Side-chain replacements in a minibinder against an AMP-dependent synthetase

The target is an AMP-dependent synthetase/ligase domain-containing protein from Verrucomicrobiota, possibly just one domain of it. The site spans exposed strands, a helical patch and nearby loops.

Target sequence: MFHRLGDTGYLDADGRLWFCGRKAERVETADGPLYTEQVEPIFNTHADVRRCALIGLGERGRQRPAIVVEPTSWDFVTSSADCRRFARELREIAKRFPHTSGIMLFYFREKFPVDVRHNAKIHRLTLTRWAAEGATGYESDPKR

Starting binder, 75 residues: QRRLDVYVMFGYLSLEDVEKFIEILKKFGSKIEVSVYPIPKGGYIFYARLENVDLSDEEIEELLRELDELVEEIR

The predicted pose of the binder on its target:
């Protein structure tokens, strides 16, 4: 078996070869890596998502993937019912692709922390800590 | 040689760049499933699967190298 992890591609447990490119940030789940550049654009297809970030909760190699969403308007997430509805819509998007089909956990935040010195790059570590330290997550379709 | 499915997924591409990805993939398989999705803020998601191809280790290395070269050229 050839080894391509950490470069441009990898072979998963089901024998699928994935091109991932260099320098991609990733979440290390029990089912293999999820790369931000291969996940986040999928959720940006939702018209009410201004931007999103893939985060990983818990221990490396067994992280639980989640998507943090900055909505285009806070009006879409003013109640728990609104958030559950939005999470359901995002879950339907996640199910379209094999590699994102296990993403069921969503968070909503009015404003992302960004690094203006680095072209407003999202501070994913800050979002991860915020989620882990008590933010309300919305799990849609908890079956895996 | 091994039999595998190959997956390529990349976002924020122009349609011209999507075509370049397809041209590379055609060198390695004839059964290519392609989906292209518009992103409201601009660009496209490219998602492709080469189904059930037989590739040697050398062919896998060449495929990954060509894709990576294209990604670096785009950036």
């Amino acid at each position: 078996m050839f080894h391509r992890l950490g470069d441009t591609g990898y072979l998963d447990a089901d024998g699928r070869l994935w091109f991932c490119g260099r320098k991609a940030e990733r979440v290390e789940t029990a089912d293999g890596p999820l790369y931000t550049e291969q996940v986040e654009p999928i959720f940006n297809t939702h018209a009410d998502v201004r931007r999103c970030a893939l985060i990983g909760l818990g221990e490396r190699g067994r992280q639980r993937p989640a998507i943090v969403v900055e909505p285009t308007s806070w009006d879409f997430v003013t109640s728990s019912a609104d958030c559950r509805r939005f999470a359901r819509e995002l879950r339907e998007i996640a199910k379209r692709f094999p590699h994102t089909s296990g993403i069921m956990l969503f968070y909503f935040r009015e404003k992302f922390p960004v690094d203006v010195r680095h072209n407003a790059k999202i501070h994913r570590l800050t979002l991860t800590r915020w989620a882990a330290e008590g933010a309300t997550g919305y799990e849609s379709d908890p079956k895996r | 040689q091994r039999r595998l499915d190959v997956y390529v997924m990349f976002g924020y591409l122009s349609l011209e760049d999507v075509e370049k990805f397809i041209e590379i993939l055609k060198k390695f398989g004839s059964k290519i499933e392609v989906s292209v999705y518009p992103i409201p803020k601009g660009g496209y998601i490219f998602y492709a699967r080469l189904e059930n191809v037989d590739l040697s280790d050398e062919e896998i290395e060449e495929l990954l190298r060509e894709l990576d070269e294209l990604v670096e050229e785009i950036r």

The binder's first strand pairs with the backbone of target L17 and F19. Its second helix lies over those side chains, while its sheet meets target P41 and F97. Target residues are always labelled as such; all others are the binder's.

All structures and binding outcomes here are computational estimates, and none has been measured.

Q: Round 1 makes F10Q+K41R. First-strand F10 grazes target E37, and loop residue K41 lies against target R50, hydrogen-bonding to its backbone. Is this variant predicted to retain less affinity than the starting design?

A: No, it holds more, and becomes the running best. Q10 brushes target F19 and E37, while R41 stays against target R50 despite their like charges. These contacts do not explain the gain or assign it to either replacement.

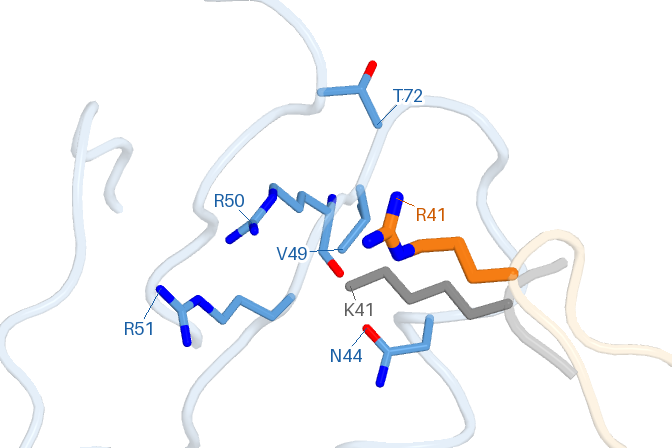
K41R near target N44, R50 and T72, with the old side chain gray, the new one orange and target residues blue. Dashes in these pictures mark polar contacts in a single prediction; some don't hold up in repeat predictions, and the text doesn't count them.

Q: Round 2 makes E61R in the second helix, where E61 has no lasting target contact. Does the model give the target a stronger partner than the running best?

A: No, a roughly equivalent one, so E61 stays. Arginine finds no steady contact either, which probably makes the charge reversal unimportant.

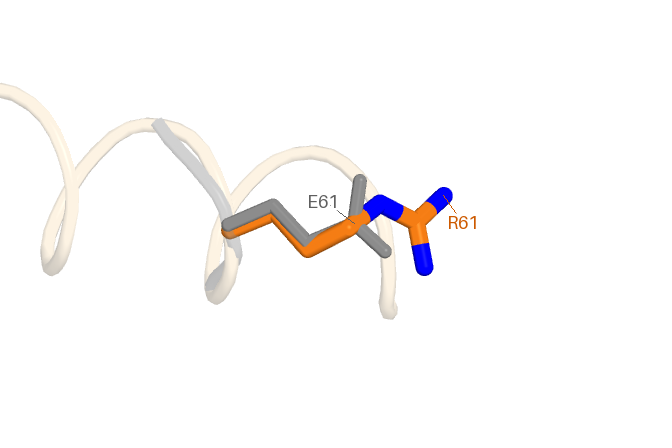
E61R, with no target residue near enough to draw.

Q: Round 3 makes L67V, at a second-helix leucine resting on target F19. Is predicted binding stronger or weaker?

A: Much weaker, and L67 stays. Valine still touches target F19, but it is shorter and less suited to helices, so it may support this hydrophobic patch poorly.

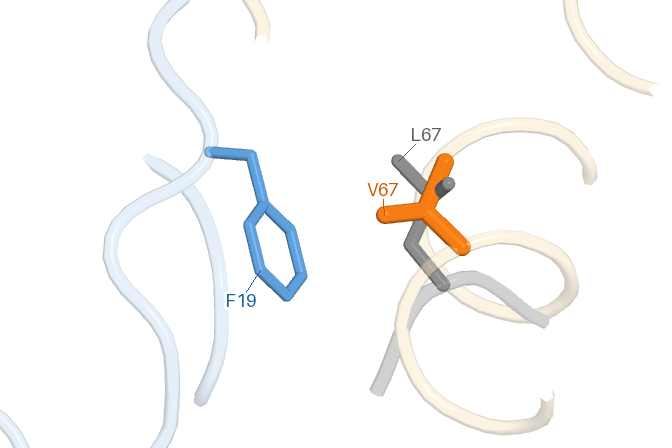
L67V beside target F19.

Q: Round 4 makes V6G+R41K. First-strand V6 contacts target L17, and R41 lies against target R50. Is the variant predicted to retain less affinity than the running best?

A: Yes, far less, and both are dropped. The model cannot place the binder reliably, so new contacts are unknown. Since the starting design tolerates K41, suspicion falls on glycine, which removes a hydrophobic side chain and may loosen the pairing strand.

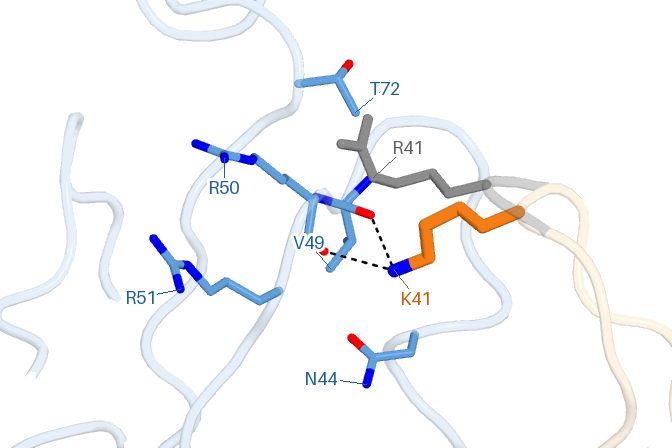
R41K near target N44, R50 and T72.

Q: Round 5 makes I45L in the third strand, where I45 touches target P41 and T45. Is the target expected to gain a stronger partner?

A: Yes, a stronger one, and I45L joins the running best. Leucine keeps both contacts and adds target I42. Branching farther from the backbone probably fits this helical surface better.

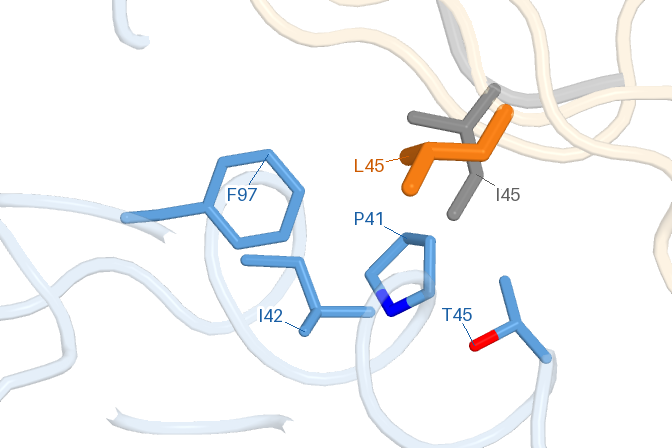
I45L among target P41, I42, T45 and F97.

Q: Round 6 makes Y12F. First-strand Y12 leans on target P41 and hydrogen-bonds to target N44. Is modelled binding stronger or weaker?

A: Neither; about equal, so Y12 stays. Phenylalanine rests against target N44 without the hydrogen bond, suggesting that the hydroxyl adds little.

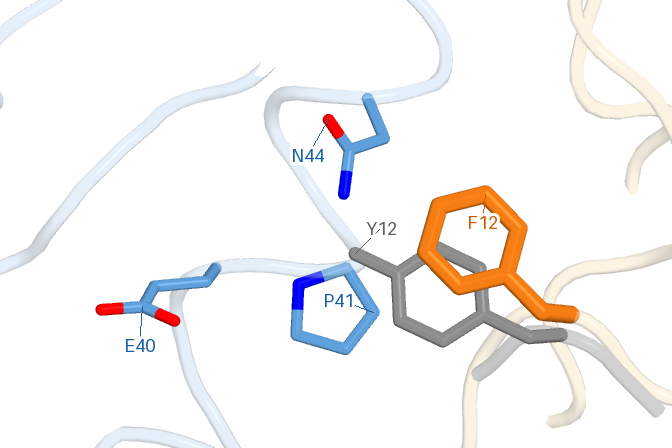
Y12F near target E40, P41 and N44.

Q: Round 7 makes G11S+Y37N. First-strand G11 skims target P41, and second-strand Y37 lies against target F97. Is the variant predicted to retain less affinity than the running best?

A: Yes, less, and neither is kept. S11 now meets target P41 while Y12 loses it, and N37 leaves target F97, only brushing target T45. Either crowding by serine or the lost aromatic contact could be responsible.

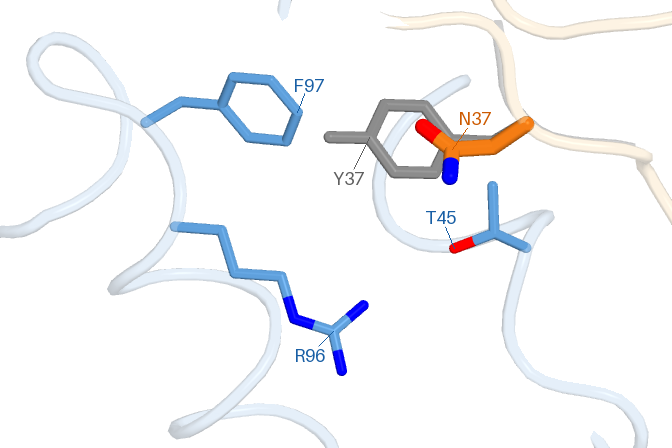
Y37N near target T45, R96 and F97.

Q: Round 8 makes L4Q, at a first-strand leucine touching target L17. Does the model give the target a stronger partner?

A: No, a much weaker one, so L4 stays. Glutamine makes no steady contact, and D68 loses touch with target F19. A polar amide is probably a poor cover for the hydrophobic target L17.

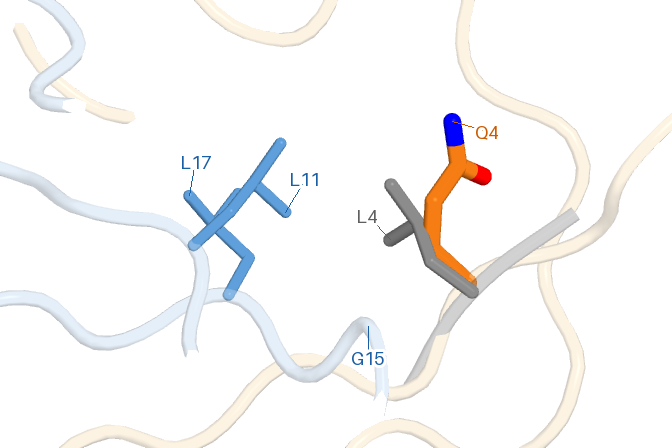
L4Q near target L11, G15 and L17.

Q: Round 9 makes Y47R in the third strand, where Y47 sits against target F97. Is predicted binding stronger or weaker?

A: Weaker, and Y47 stays. Arginine still reaches target F97, while Y12 shifts from target P41 to target N44. A flexible, charged side chain likely suits this nonpolar spot less than a ring does.

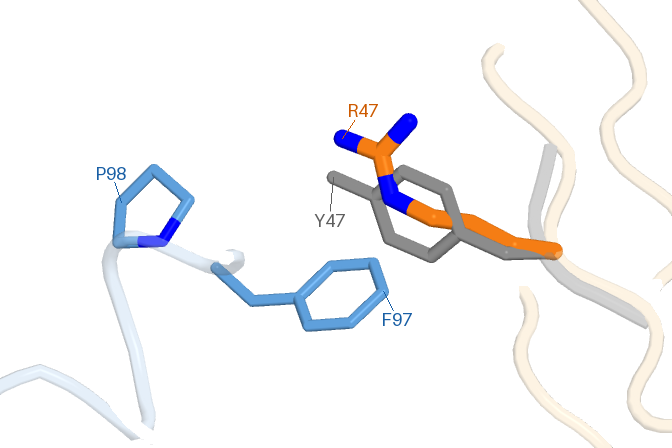
Y47R beside target F97 and P98.

Q: Round 10 makes Q10F, restoring the original residue where Q10 grazes target F19. Is the variant expected to retain less affinity than the running best?

A: No, about the same, and Q10 stays. Phenylalanine only skims target E37. This position seems peripheral, which points to K41R as the likelier source of the round 1 gain.

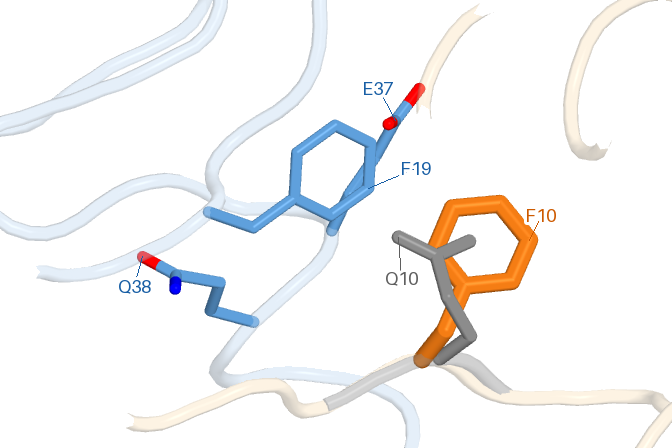
Q10F near target F19, E37 and Q38.

Q: Round 11 makes Y37F+L63A. Y37 contacts target F97, and second-helix L63 brushes target L17. Is the target predicted to gain a stronger partner?

A: No, a weaker one, and both are discarded. F37 keeps its contact, while A63 has none. D57, I60 and E61 now meet target L5, and L64 loses target G9. The helix may have shifted, but neither replacement is tested alone.

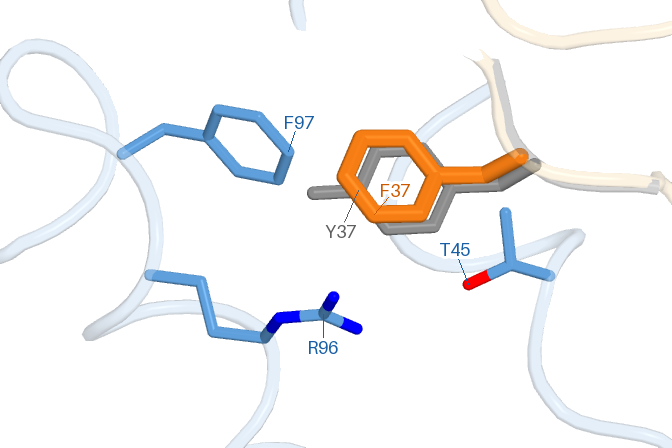
Y37F near target T45, R96 and F97.

Q: Round 12 makes L64Q, where second-helix L64 rests on target G9 and F19. Is computed binding stronger or weaker?

A: Weaker, so L64 stays. Glutamine touches target L5 and F19 and hydrogen-bonds to target T8, but D68 loses its salt bridge to target R22. The new bond apparently cannot repay the lost hydrophobic fit and the rearrangement around it.

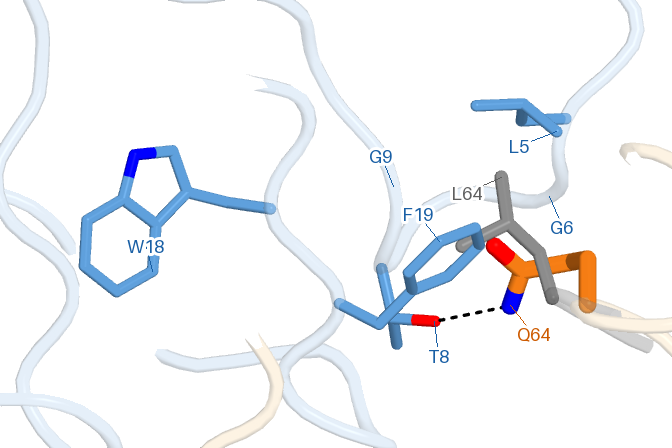
L64Q among target L5, T8, G9 and F19.

Q: Round 13 makes P40R, at a loop proline lying against target T45 and A47. Is the variant predicted to retain less affinity than the running best?

A: Yes, less, and P40 stays. Arginine hydrogen-bonds to the backbone of target A47 and reaches target T72, but leaves target T45. Proline's rigidity may help hold the loop in shape.

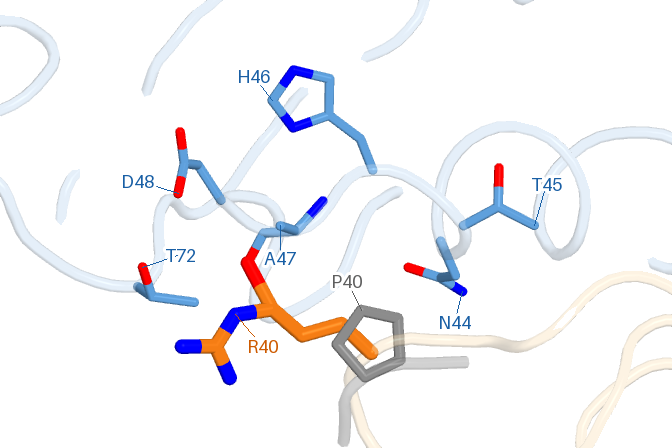
P40R near target T45, A47 and T72.

Q: Round 14 makes L63Y+L67G in the second helix. L63 grazes target L17, and L67 rests on target F19. Does the model give the target a stronger partner?

A: No, a weaker one, and neither is kept. Both new residues only skim target F19. D68 and V71 lose that ring, and the salt bridge to target R22 disappears. Glycine may leave a gap and weaken the helix. The drop is smaller than with L67V, perhaps because Y63 and a new contact from F28 to target F19 partly compensate.

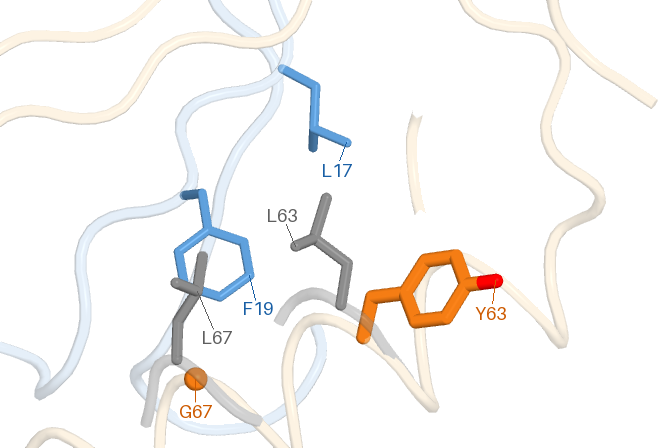
L63Y+L67G beside target L17 and F19.

Q: Round 15 makes D68Q. Second-helix D68 touches target T8 and F19 and forms a salt bridge with target R22. Is predicted binding stronger or weaker?

A: Stronger, and D68Q joins the running best. Glutamine keeps both contacts, lies along target R22 and hydrogen-bonds to its backbone, while E72 takes over the salt bridge. The longer, neutral side chain seems to add a bond without sacrificing the charge pairing.

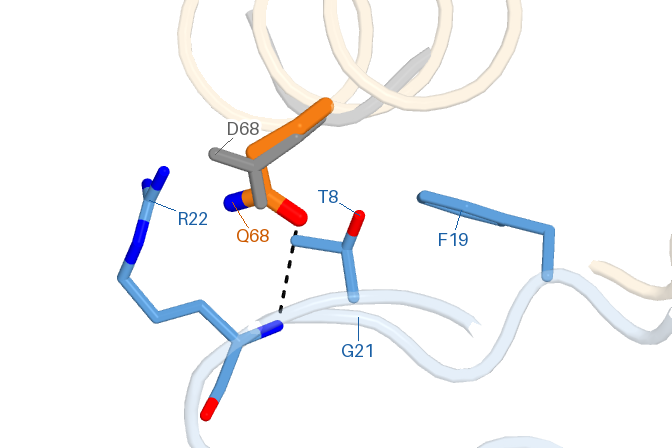
D68Q among target T8, F19, G21 and R22.

Q: Round 16 makes Y47F, where third-strand Y47 contacts target F97. Is the variant expected to retain less affinity than the running best?

A: No, it holds more, and Y47F is kept. Phenylalanine meets target W18 and P98 as well as target F97. Without the hydroxyl, the ring probably settles more readily into this nonpolar cluster, consistent with arginine faring poorly here.

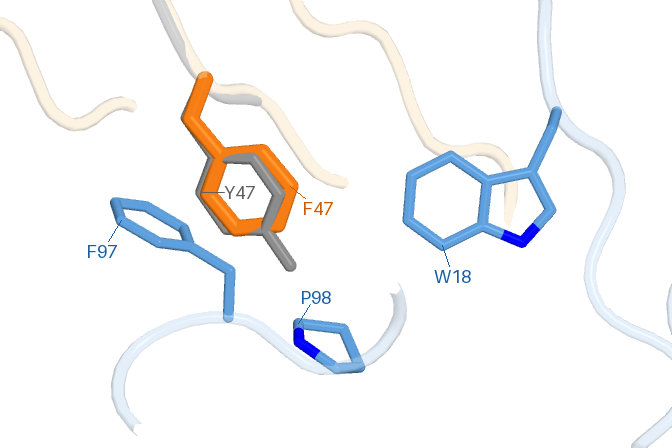
Y47F among target W18, F97 and P98.

The best design overall carries F10Q+K41R+I45L+D68Q+Y47F and is predicted to bind far more strongly than the starting design.

Final sequence: QRRLDVYVMQGYLSLEDVEKFIEILKKFGSKIEVSVYPIPRGGYLFFARLENVDLSDEEIEELLRELQELVEEIR

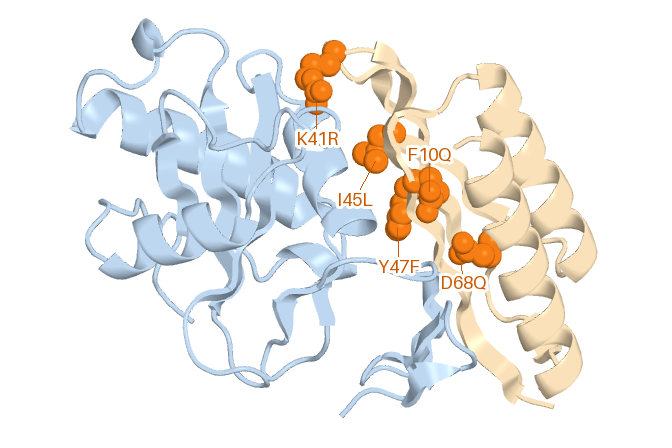
The final complex, with the target pale blue, the binder pale orange and side chains that differ from the start as orange spheres.

The predictions favor a binder that pairs its strand with target L17 and F19 through D5 and Y7, then covers those side chains with hydrophobic residues: leucine at 4, 64 and 67, and probably valine at 6. They favor leucine at 45 against the target's helix, phenylalanine at 47 against target W18, F97 and P98, and possibly a ring at 37. Around the rim they prefer proline at 40, probably arginine at 41, and glutamine at 68 with E72 available to target R22. Positions 10, 12 and 61 tolerate the alternatives tried.

The predictions disfavor polar or charged side chains at 4, 47 and 64, shortening L67, and giving up a snug nonpolar contact for a hydrogen bond.